Q: How does a small helical protein grip a surface where greasy side chains lie among polar and charged ones? The target is a PssE/Cps14G family polysaccharide biosynthesis glycosyltransferase from Bacteroidales, and the design is an 89-residue minibinder.

Target: MIFITVGTQPQLFKRLFDEIVRLVENGTIMDDIVAQTGFNSVNSDKIKTFDFIPSQQLLEYVNKADLIVSHGGTGSIIPALKLGKKVIGIPRLSKFGEHINDHQMDLINQLSAEGFIIPIYDIKELGPKIIESINFVPKKFVSGQSEIISKISEFINNN

Starting binder: MTKEELVNKFKERVKVLKGVEKLVKKDKKKRVKKLLKLVKKGLKKIKKMDLKTEEEVEKGRDKVDDFIMKHLNPKEKKAFKLIKLLVFN

A: It has to cover nonpolar surface without stranding polar groups away from water or a partner. Initially, binder helices 1, 2 and 4 gather around the target helix bearing I149, I152, F155 and I156. Every structure and binding effect here is computed by a predictive model, not measured.

Q: What does K81M+L85I do in binder helix 4?

A: K81 has no lasting partner, and L85 only grazes target L107 and Q110. The pair is predicted to boost binding and becomes the baseline. M81 meets target Q110, while I85 nestles among I78, L107, Q110, L111 and F141. Better filling of this largely nonpolar patch probably helps.

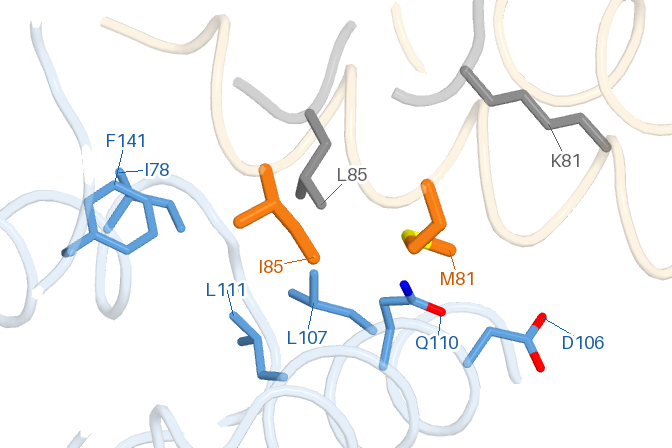
K81M+L85I near target I78, L107, Q110 and F141, with old side chains gray, new ones orange and target residues blue. In every panel, a dashed line is a polar contact in that particular model; the discussion ignores those that don't recur across predictions.

Q: And M69L+A79S+K84M?

A: M69 in helix 3 and K84 in helix 4 lack steady contacts; A79, also in helix 4, rests on target F155 and I156. The modelled interaction gets stronger, so all three stay. L69 reaches target H103, S79 keeps only I156, and M84 brushes T74. Binder E54 also gains a hydrogen bond to target S55. A broader footprint may be responsible, though no single change can be credited.

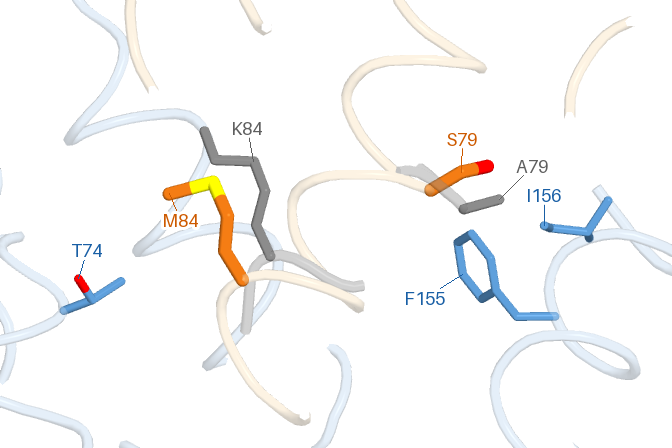
A79S+K84M with target T74, F155 and I156.

Q: What about K25N+M81K?

A: Loop residue K25 hydrogen-bonds through its backbone to target N157, and M81 lies against target D106, L107 and Q110. This candidate is strongly disfavored by the calculation and dropped. N25 preserves the backbone bond. K81 forms a salt bridge with target D106 but gives up the packing, and binder I85 loses target I78. The charge pair seems a poor substitute for nonpolar contact.

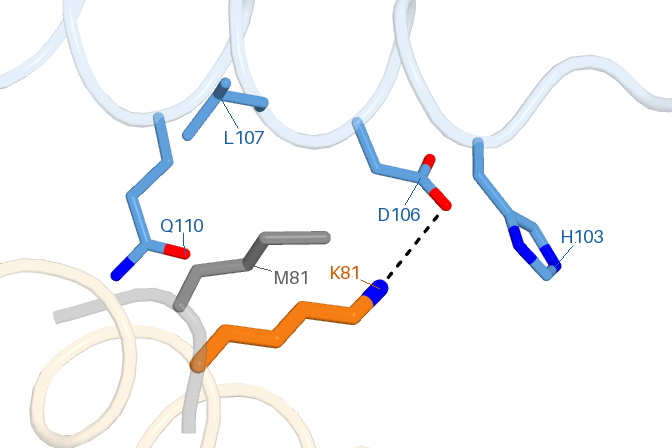
M81K with target H103, D106, L107 and Q110.

Q: How does I85A fare alone?

A: I85 sits among target I78, L107, Q110, L111, F116 and F141. Alanine is predicted to diminish binding sharply, so isoleucine stays. A85 only skims target I78, L111 and F141; its methyl group presumably leaves the hydrophobic pocket underfilled.

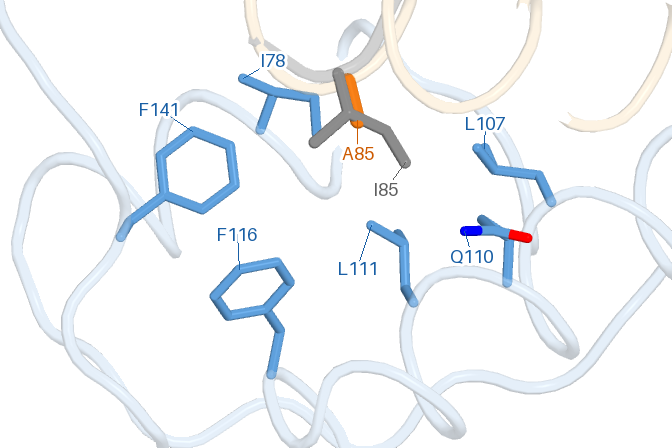
I85A with target I78, L107, Q110, L111, F116 and F141.

Q: What happens with L82M in helix 4?

A: L82 contacts target E114, I152 and F155. The calculation favors methionine, which joins the baseline. M82 touches target Q110, E114, K151 and F155, while binder L86 picks up target I152. The longer, flexible chain may fit better between the aromatic ring and the carbon stems of polar neighbors.

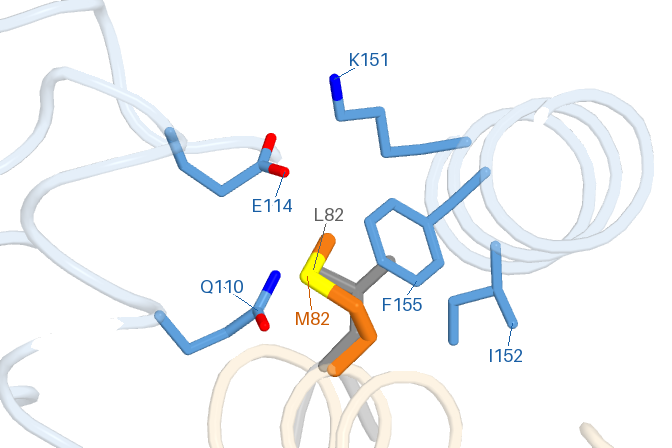
L82M with target Q110, E114, K151, I152 and F155.

Q: And V16W+V24T?

A: V16 in helix 1 touches target I149; V24 in the following loop covers target S153, I156 and N157. The modelled interaction gets much weaker, and both valines remain. W16 spreads over target Q145, I148 and I149, but T24 hardly reaches valine's partners. Added polarity at 24 or bulk at 16 could be the cause.

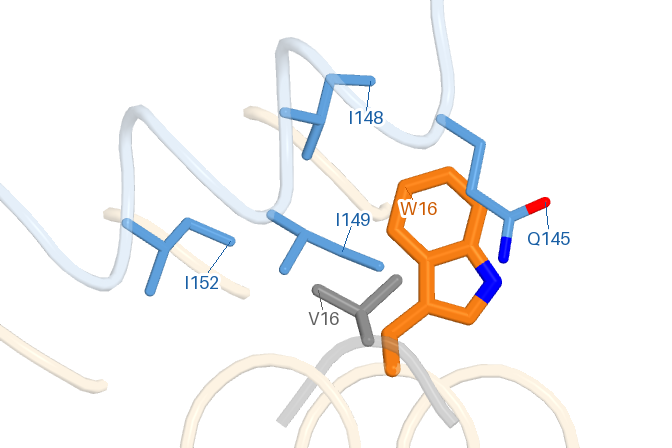
V16W with target Q145, I148, I149 and I152.

Q: What comes of R31M+F88P?

A: R31 in helix 2 leans on target I156 and hydrogen-bonds to the backbone of N159. F88, in the binder's tail, covers target T74, G75, I78 and P79. Predicted binding falls, so neither change is kept. M31 retains only target I156 and P88 only I78, which binder I85 loses. The missing hydrogen bond or proline's rigid backbone might explain it.

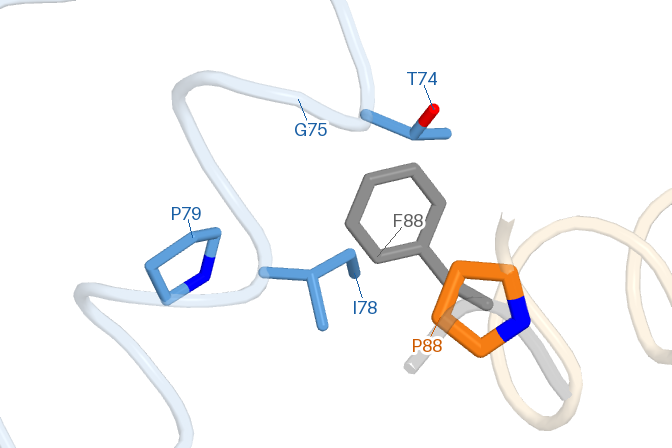
F88P with target T74, G75, I78 and P79.

Q: How about K70D+F88S?

A: K70 in helix 3 has no stable contact, while F88 covers that same patch. This pair is favored by the calculation and carried forward. D70 hydrogen-bonds to target H103, the S88 backbone to target K82, and binder E12 to target Q145, although binder L86 loses target I148. The polar links plausibly outweigh the lost packing, and the ring at 88 appears dispensable in this combination.

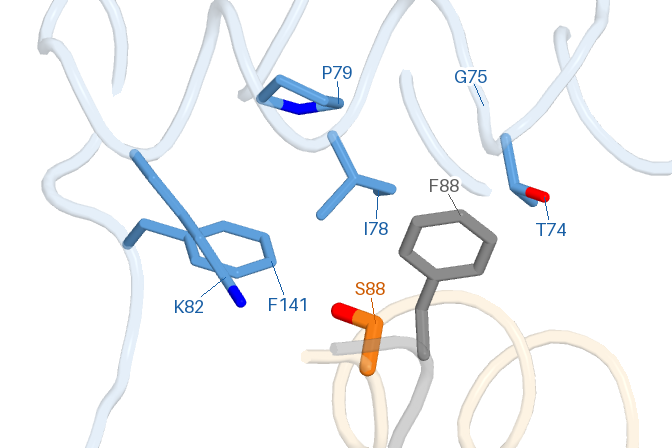
F88S with target T74, G75, I78, P79, K82 and F141.

Q: What does E55D+D66I+D70T do to helix 3?

A: E55 rests on target T8, D66 hydrogen-bonds to target N101 and H103, and D70 also bonds to H103. The modelled interaction weakens, leaving the baseline as it is. D55 gains a hydrogen bond to target T8, but I66 merely lies against H103 and T70 has no steady partner. Losing the aspartates' bonds is the likely cost.

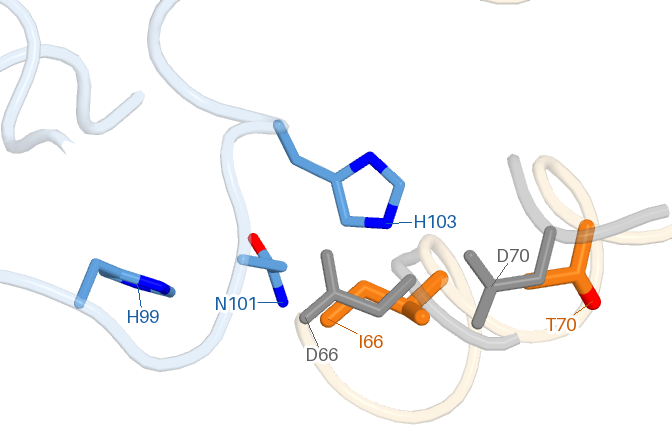
D66I+D70T with target H99, N101 and H103.

Q: And G19Y+M81W?

A: G19 in helix 1 scarcely meets target I149, and M81 lies on target D106, L107 and Q110. The calculation heavily disfavors this candidate, which is set aside. Y19 presses on target I149 and W81 adds H103, but binder K15, L23 and E55 lose target Q145, S153 and T8, respectively. The large rings may shift the binder's overall seating.

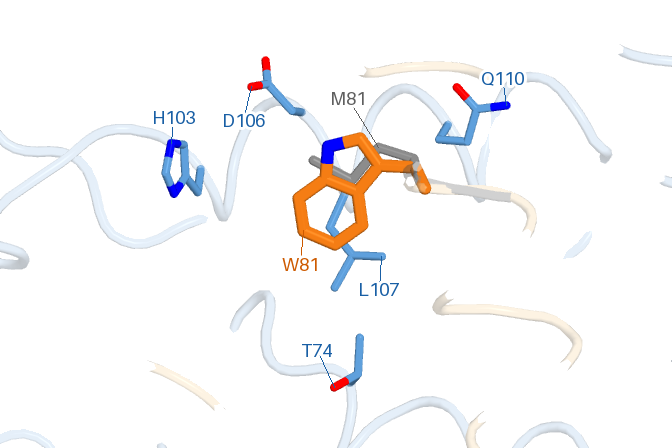
M81W with target T74, H103, D106, L107 and Q110.

Q: What is the prediction for K59Q+K75E?

A: K59 in helix 3 grazes target T8, and K75 in helix 4 grazes target N159. Predicted binding is about the same, so the baseline holds. Q59 hydrogen-bonds to the target's T8 backbone, while E75 stays marginal. A peripheral bond may offer little over bonding to water.

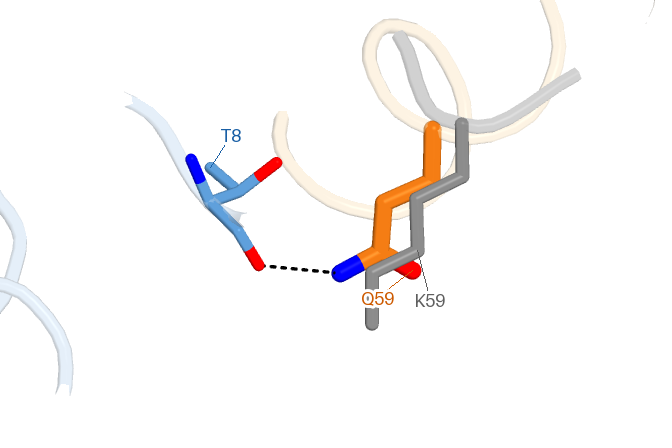
K59Q with target T8.

Q: What about K15T+D66L?

A: K15 in helix 1 lies against target Q145, and D66 bonds to target N101 and H103. These changes are predicted to diminish binding and are discarded. T15 hardly reaches target Q145, and L66 touches H103 without bonding. Binder E12 and D70 lose their hydrogen bonds too. This again suggests that 66 should be polar, though it never changes alone.

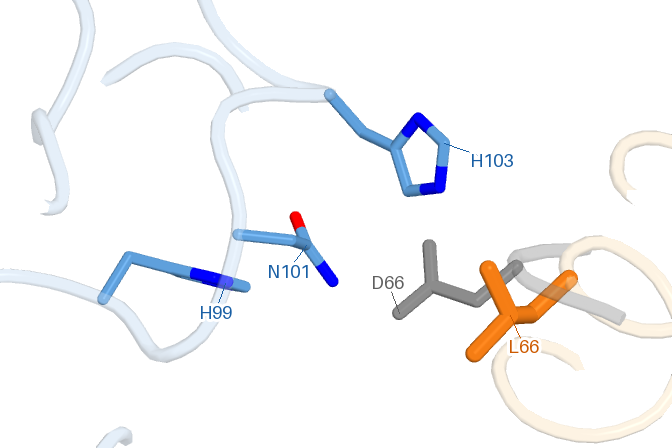
D66L with target H99, N101 and H103.

Q: How does K25H+K59Q+F67W compare?

A: K25 holds target N157, K59 brushes target T8, and F67 in helix 3 has no regular partner. The calculation shows no real preference, and none is adopted. H25 keeps the backbone bond, Q59 only skims target T8, and W67 remains unengaged. A backbone bond can presumably tolerate different side chains.

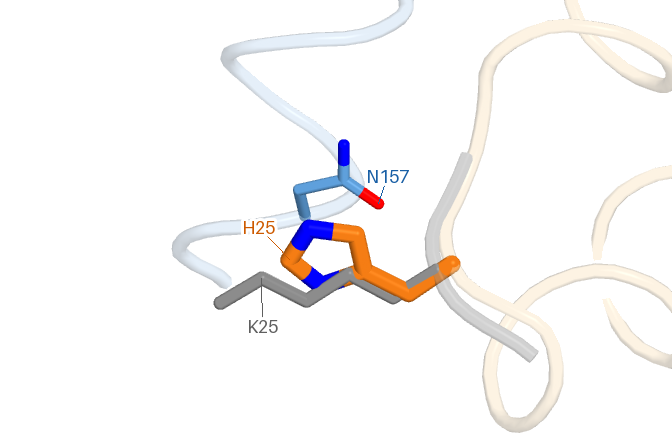
K25H with target N157.

Q: And G19K+N89D?

A: G19 lightly touches target I149, as the binder's terminal N89 does target K82. The modelled interaction is essentially unchanged, and the baseline stands. K19 contacts target I149 and hydrogen-bonds to Q145, while D89 stays peripheral. Binder K15, L23 and R31 lose packing, perhaps cancelling the gain.

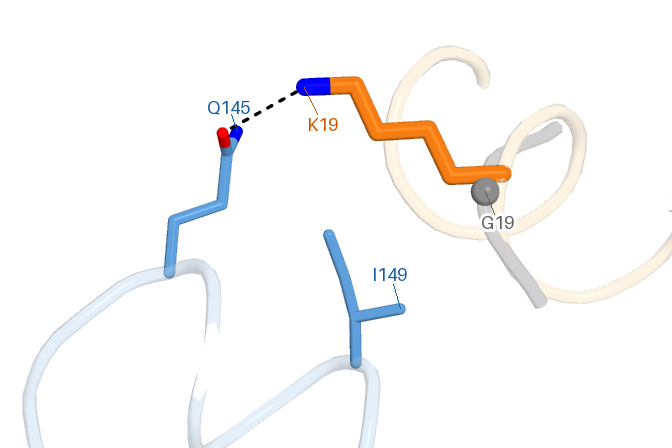
G19K with target Q145 and I149.

Q: What does K78R do in helix 4?

A: K78 lies against target F155. Predicted binding holds level, so lysine stays. R78 rests on the same ring, suggesting that either long, positive side chain serves.

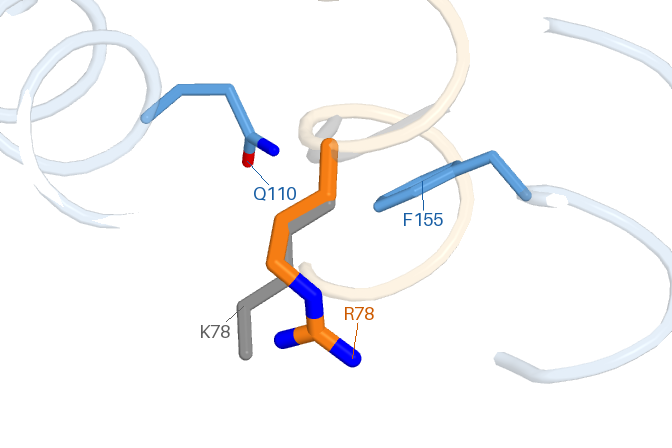
K78R with target Q110 and F155.

Q: And the combination E55K+K78R?

A: E55 contacts target T8, and K78 target F155. The calculation is indifferent to this pair, which is not retained. K55 touches target T8 and F52, R78 keeps F155, and binder M82 gains target K151. The contacts do not explain why these additions bring no benefit.

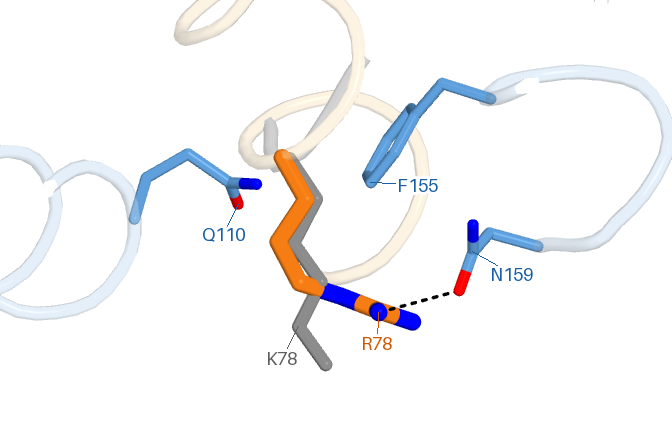
K78R with target Q110, F155 and N159.

Q: Which design comes out best overall?

A: The one carrying M69L+K70D+A79S+K81M+L82M+K84M+L85I+F88S. It is predicted to bind far better than the start, with a confidently modelled interface.

Its sequence: MTKEELVNKFKERVKVLKGVEKLVKKDKKKRVKKLLKLVKKGLKKIKKMDLKTEEEVEKGRDKVDDFILDHLNPKEKKSFMMIMILVSN

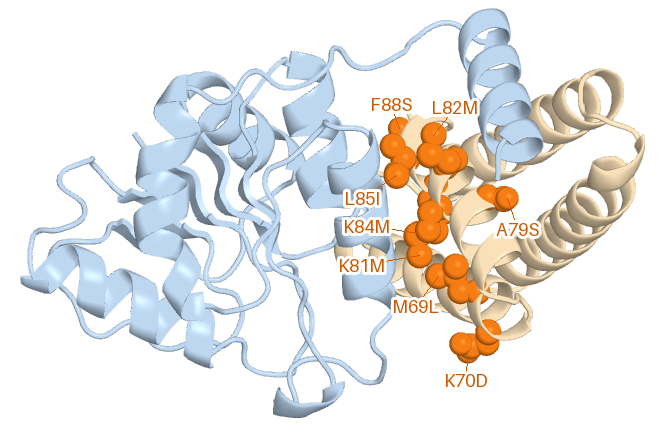
The final complex, with the target pale blue, the binder pale orange and side chains that differ from the start as orange spheres.

Q: What does this target want from a binder?

A: The predictions favor a well-fitted nonpolar face on binder helix 4. The clearest evidence, from single changes, supports isoleucine at 85 in the pocket around target I78, L111 and F141, and methionine at 82 beside target F155. Combined changes point to methionine at 81 and to keeping valines at 16 and 24 against the target helix bearing I149 and I156. They also favor aspartates at binder 66 and 70, both hydrogen-bonding to target H103.

The calculation argues against shrinking binder 85 to alanine. Less certainly, since the changes come in groups, it disfavors lysine or tryptophan at 81, large rings at 16 or 19, threonine at 24, greasy residues at 66, and R31M+F88P. Extra contacts from binder 55 or 59 bring no evident predicted gain.